A binder for this site must cover an exposed run of β-strands where aromatic and aliphatic side chains lie among charged ones, burying the nonpolar surface while leaving polar groups with partners. The target is a cytoplasmic protein from Enterobacterales, and the binder is a nanobody.

Target sequence: MLAEIIKRCLNNDAGCKSIYHSEKIDTQAEVSIVVNLWEINGEITLLLTREDDLIPASDSVCPECWIKWEVLNAEDVGITPRYASFTSECQQNYWLKRHLPLS

Starting nanobody: AVQLQASGGGFVQPGGSLRLSCAASGFTFELYGMGWFRQAPGKEREFVSAIDWDGGGTYYADSVKGRFTISRDNSKNTVYLQMNSLRAEDTATYYCAALASGGSVRELGNSYWGQGTQVTVSS

In silico complex, binder last:
Amino acid sequence: MLAEIIKRCLNNDAGCKSIYHSEKIDTQAEVSIVVNLWEINGEITLLLTREDDLIPASDSVCPECWIKWEVLNAEDVGITPRYASFTSECQQNYWLKRHLPLS
Amino acid sequence: AVQLQASGGGFVQPGGSLRLSCAASGFTFELYGMGWFRQAPGKEREFVSAIDWDGGGTYYADSVKGRFTISRDNSKNTVYLQMNSLRAEDTATYYCAALASGGSVRELGNSYWGQGTQVTVSS
Repeated sequence: MLAEIIKRCLNNDAGCKSIYHSEKIDTQAEVSIVVNLWEINGEITLLLTREDDLIPASDSVCPECWIKWEVLNAEDVGITPRYASFTSECQQNYWLKRHLPLS
Repeated sequence: AVQLQASGGGFVQPGGSLRLSCAASGFTFELYGMGWFRQAPGKEREFVSAIDWDGGGTYYADSVKGRFTISRDNSKNTVYLQMNSLRAEDTATYYCAALASGGSVRELGNSYWGQGTQVTVSS
């Protein structure tokens, strides 16, 4: 499931090989842009694109950011869904919690 | 609107060389990484190579390392793939992609792949 491979890549678990990583500051738009590409067990290619404001709003709980996950190749593994997007880390964490086993 | 046009494909004998080009428009090219992917008939797309926005980092799939070289010219909004020592298994449609969809993640669109260019290595 997509949530499982997202969690594994965020934890740098075994089998998750980083094949591309980029961090860029766009000073004109006042955002940071992170791109990561992982290969999981030689079978799955997973793309993360994330955009954060350089100066987050004064909200101390969960500032807005823009997160997109996309499965580019899954061979015959059958990853579902192939796409997920979030507008905060809280939204991402809630979604992961609901789609992962309890614990 | 992001536009990516790959070109430079063709028919080549094993051991031959081709240089692919990908012209980009519709986004600020020098802010984004670029990648090459390929798809053989009956298979899903696979990663070939990627390059950082400034050309500082280059990345290759194990199957092409040492044979292919990725480069970019930010003044021409173009990324290149020099393919040497071509083999039959390199036969595929090659696609370039911007590694941030449409320039901004806030738009939440899918990655844009553009039109591919066919590479055929026949022995």

Every structure and binding effect here is computed rather than measured. Residues are numbered sequentially along each chain, not by an antibody scheme. Each trial makes substitutions in the parent, the best nanobody so far.

## Trial 1: L99I, A100S

In CDR3, L99 rests on target Y20, and A100 grazes target V35 and T49. The variant scores below the parent and has no reliable pose. Isoleucine's branched shape may fit Y20 poorly, or serine may be too polar here.

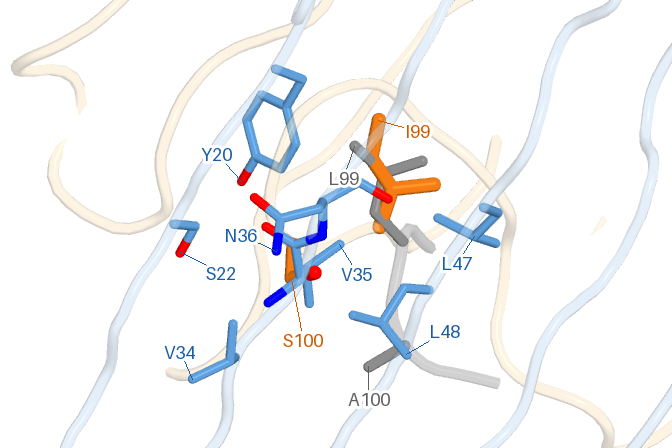
L99I and A100S on the parent's pose near target Y20 and V35, with old side chains gray, new ones orange and target residues blue. Dashes in these pictures mark polar contacts in a single prediction; the description keeps to bonds found in a majority of the models.

## Trial 2: G33A, D52F, S111T

Binder G33 brushes target Y20, while binder D52 and S111 hydrogen-bond to target Y20 and E70, respectively. The combination scores below the parent. Its placement is uncertain, but phenylalanine cannot keep the aspartate's hydrogen bond, one plausible cost.

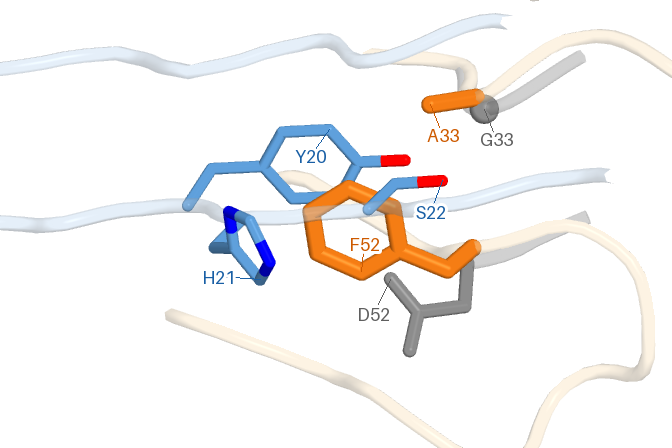
D52F and G33A on the parent's pose, beside target Y20, H21 and S22.

## Trial 3: Y32L, D52Y, S101L

Of these residues, only D52 in CDR2 has a steady partner, target Y20. The design scores below the parent, with no dependable pose. Tyrosine may be too bulky at 52, though the other substitutions could contribute.

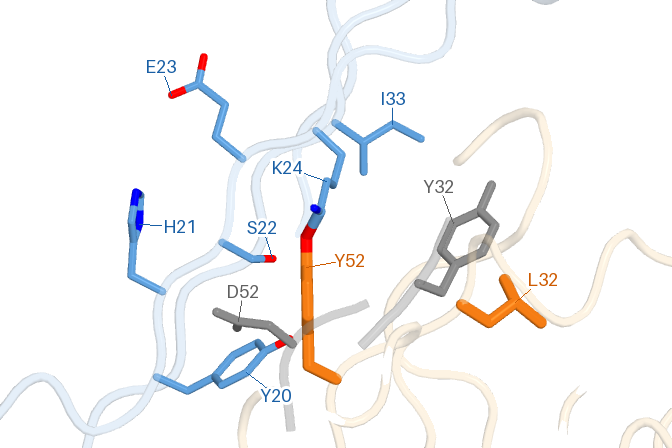
D52Y and Y32L near target Y20, K24 and I33.

## Trial 4: D52N, Y59R, G109S

Binder D52 and Y59 both meet target Y20. Y59 also hydrogen-bonds to the backbone of target H21, and the G109 backbone to target K68. This variant scores below the parent. With its pose unresolved, the cause cannot be assigned.

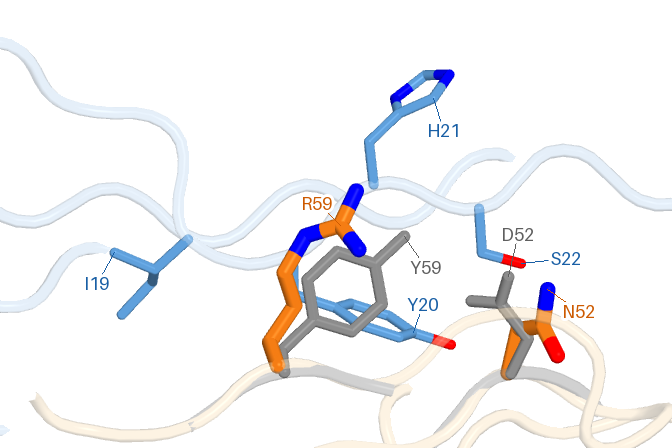
Y59R and D52N on the parent's pose, along target I19 to S22.

## Trial 5: L31R, L99W

L31 in CDR1 lies against target K24, and L99 against target Y20. The pair scores far above the parent and is carried forward. The pose shifts, and W99 spans target Y20, L37 and L47, while R31 finds no steady partner. The broad indole probably covers nonpolar surface that leucine cannot reach.

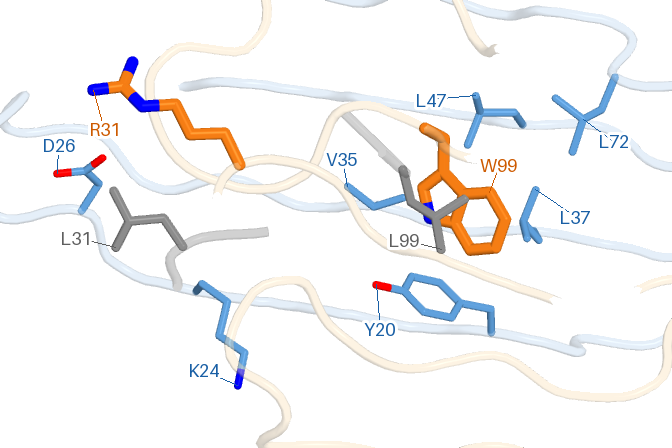
L99W and L31R with target Y20, K24, L37 and L47.

## Trial 6: D52H, W99L

Binder D52 now engages target Y20 and forms a salt bridge with target K24, while W99 covers the nonpolar patch. Replacing both gives a design that scores far below the parent and cannot be placed reliably. Losing either the charge or the indole could be responsible.

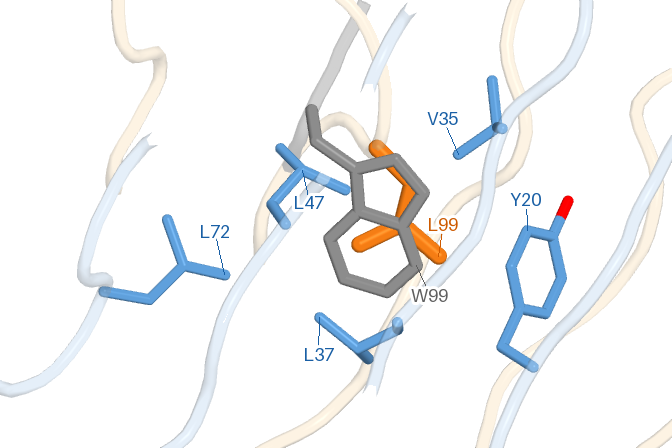
W99L among target Y20, L37 and L47.

## Trial 7: L108G

L108 in CDR3 only grazes target K68. The glycine variant scores below the parent. That light contact persists, while elsewhere W99 loses target L37 and binder F47 gains it. These and other rearrangements offer no clear explanation.

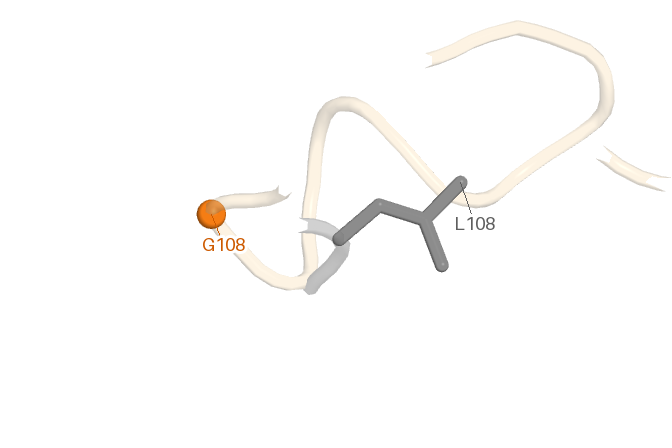
L108G, with the parent laid onto the variant's pose.

## Trial 8: G102D

G102 in CDR3 has no steady target contact. With aspartate there, the design scores below the parent. D102 brushes target I33, and binder S104 and V105 lose hydrogen bonds to target E51. A side chain may disturb the loop, and a negative one may be unwelcome near E51.

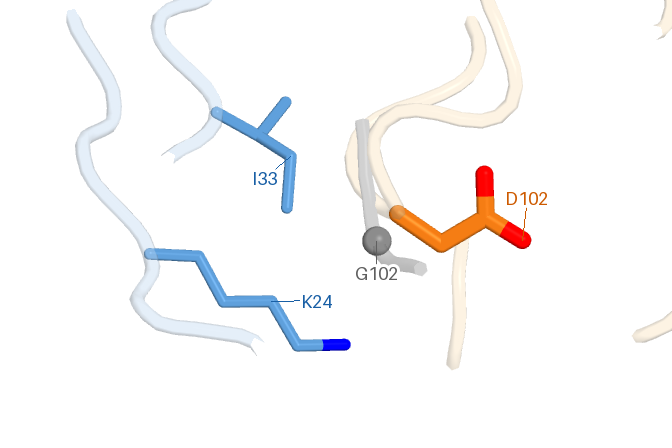
G102D near target K24 and I33.

## Trial 9: W99L

This substitution alone removes the indole that spans target Y20, L37 and L47. The variant scores far below the parent. Leucine retains only Y20. Because R31 remains, the comparison points to tryptophan as the main source of the gain in trial 5.

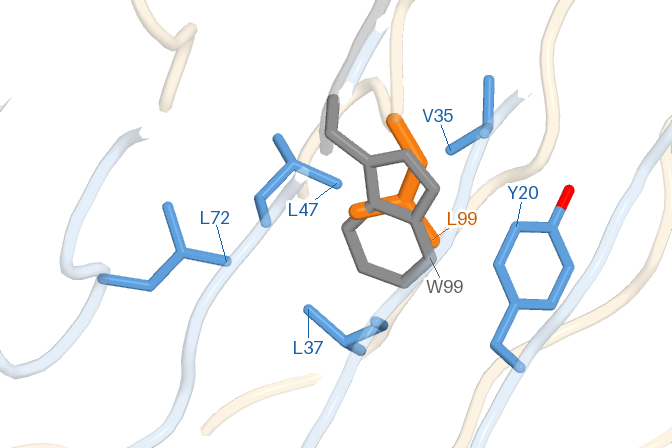
W99L with target Y20, V35, L37 and L47.

## Trial 10: S111T

S111 in CDR3 hydrogen-bonds to target E70. The threonine variant scores above the parent and replaces it. T111 bonds to E70 through both backbone and side chain, and also meets target L72. Its extra methyl likely adds packing without sacrificing the hydroxyl, which suggests that trial 2 suffers from its other substitutions.

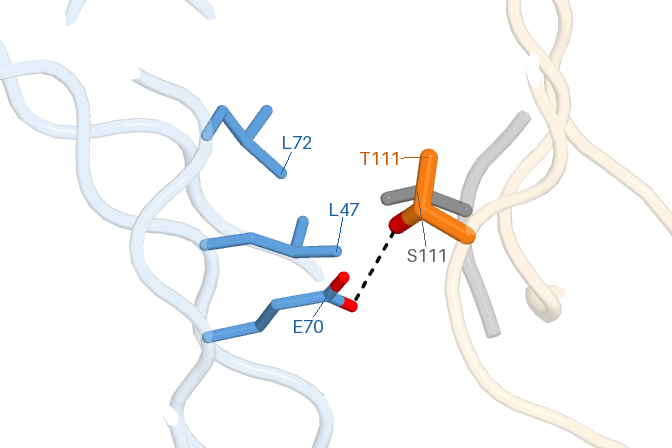
S111T beside target L47, E70 and L72.

## Trial 11: E30S, L108G, G109N

E30 in CDR1 lacks a steady partner, while the backbones of L108 and G109 now hydrogen-bond to target K68. Together the substitutions score above the parent, and all are kept. G108 retains its bond, N109 only skims K68, and S30 remains free. Elsewhere, binder D52, W53 and G103 gain contacts with target S22, I33 and E51, respectively. The benefit may be indirect and dependent on context, since L108G alone scores below its parent in trial 7.

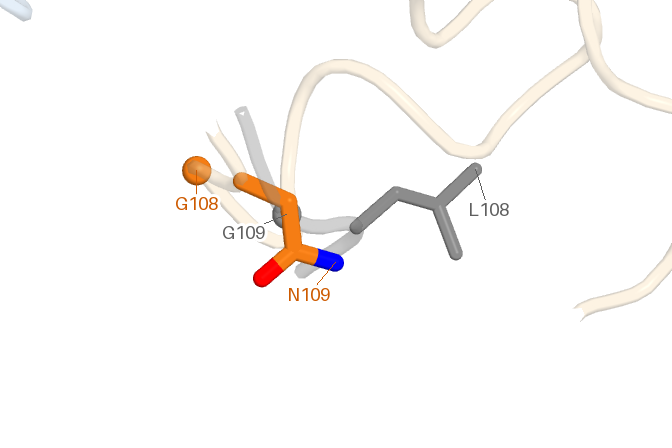
L108G and G109N, with the parent laid onto the variant's pose.

## Trial 12: S101Y, G102Y

Both small CDR3 residues lightly touch the target around I33 and E51. The double tyrosine scores far below the parent. Yet Y101 hydrogen-bonds to target Y20 and S22, and both rings lie against I33. Binder S104 loses its backbone bond to E51, so distortion of the loop may outweigh the added contacts.

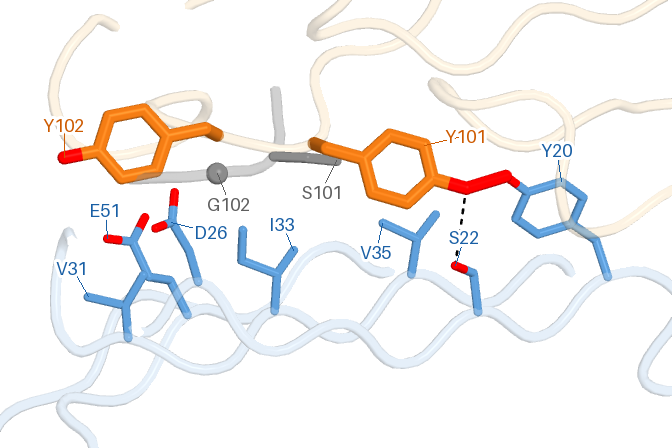
S101Y and G102Y with target Y20, S22, I33, V35 and E51.

## Trial 13: G103V

The backbone of binder G103 hydrogen-bonds to target E51. Valine here scores far below the parent. It merely brushes target I33, and positions 103 and 104 both lose their backbone bonds to E51. The loop probably needs a conformation that glycine adopts most easily.

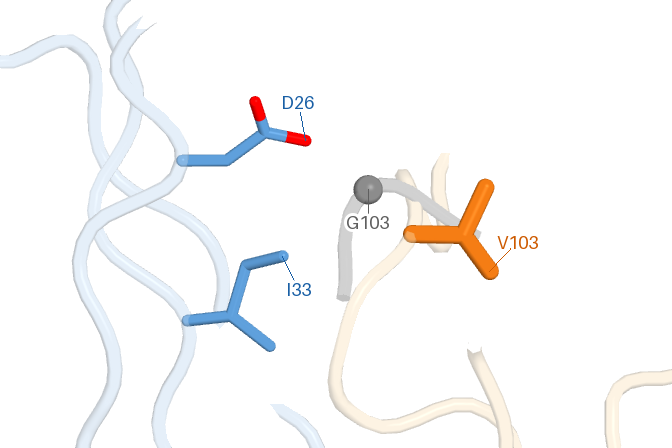
G103V near target D26 and I33, with the parent laid onto the variant's pose.

## Trial 14: G56W, Y59V, T111R

Binder G56 grazes target K24, Y59 rests on target Y20, and T111 engages target E70 and L72. The variant scores far below the parent and has no trustworthy pose. Lost packing or added bulk could explain this, but no substitution is isolated.

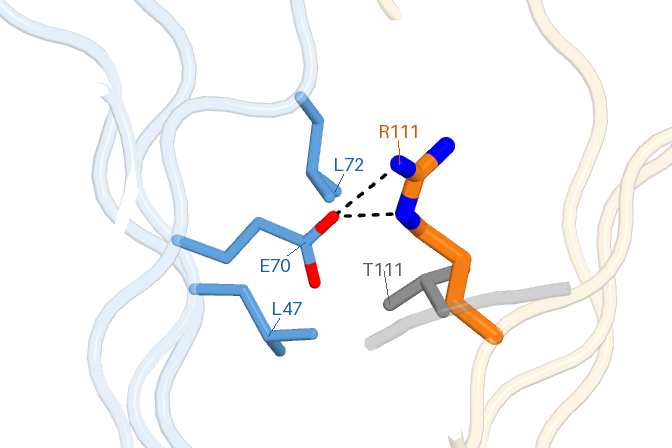
T111R beside target L47, E70 and L72.

## Trial 15: W99L, T111S

W99 now covers target Y20, V35 and L47, and T111 meets target E70 and L72. The double reversion scores far below the parent. L99 keeps only Y20, and S111 only E70. The lost nonpolar packing is the likely cause, in line with trials 9 and 10.

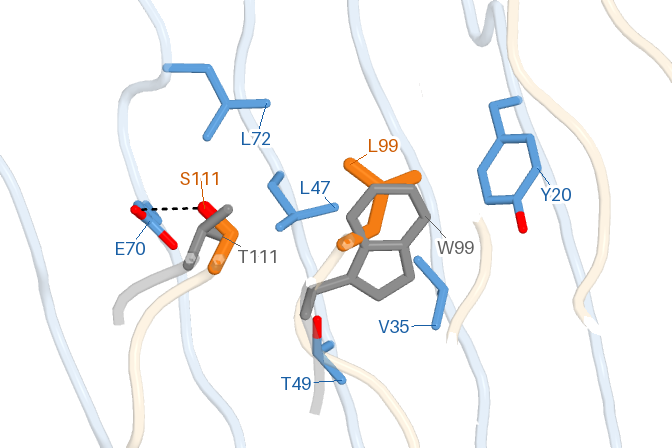
T111S and W99L with target Y20, V35, L47, E70 and L72.

## Trial 16: D52S, G103N

Binder D52 links target Y20, S22 and K24, and the G103 backbone bonds to target E51. The result scores far below the parent. In a shifted pose, S52 scarcely reaches Y20 and S22, and N103 has no steady contact. Either loss may matter, although trial 13 suggests that replacing G103 could suffice.

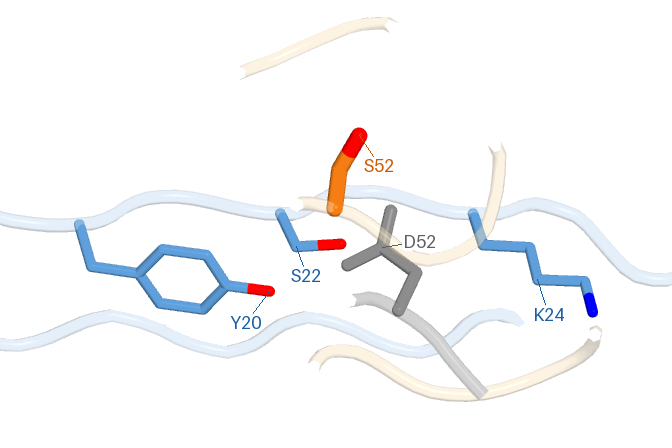
D52S beside target Y20, S22 and K24.

## What the site favors

The best design comes from trial 11 and carries E30S, L31R, L99W, L108G, G109N and S111T. It scores far above the start, and its interface is predicted with confidence.

Final nanobody: AVQLQASGGGFVQPGGSLRLSCAASGFTFSRYGMGWFRQAPGKEREFVSAIDWDGGGTYYADSVKGRFTISRDNSKNTVYLQMNSLRAEDTATYYCAAWASGGSVREGNNTYWGQGTQVTVSS

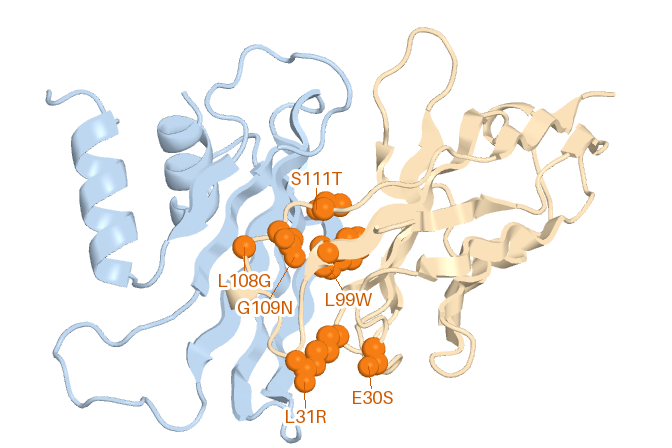
The final complex, with the target pale blue, the binder pale orange and side chains that differ from the start as orange spheres.

The predictions favor a large aromatic side chain at binder position 99, with tryptophan covering target Y20, V35 and L47. They also favor threonine at 111, offering a hydroxyl to target E70 and a methyl to target L72. Single substitutions support both choices.

Aspartate at 52 suits target Y20, S22 and K24, although it is only ever replaced alongside other residues. In CDR3, glycines at 102 and 103 appear to help the backbone bond to target E51, while V105 packs nearby and R106 pairs with target E51 and D53. Binder F37, F47, W53, Y59 and W113 supply further aromatic packing in the model.

The predictions argue against shrinking W99, giving up the D52 carboxylate, or adding bulk across positions 101 to 103, even when that bulk brings new contacts.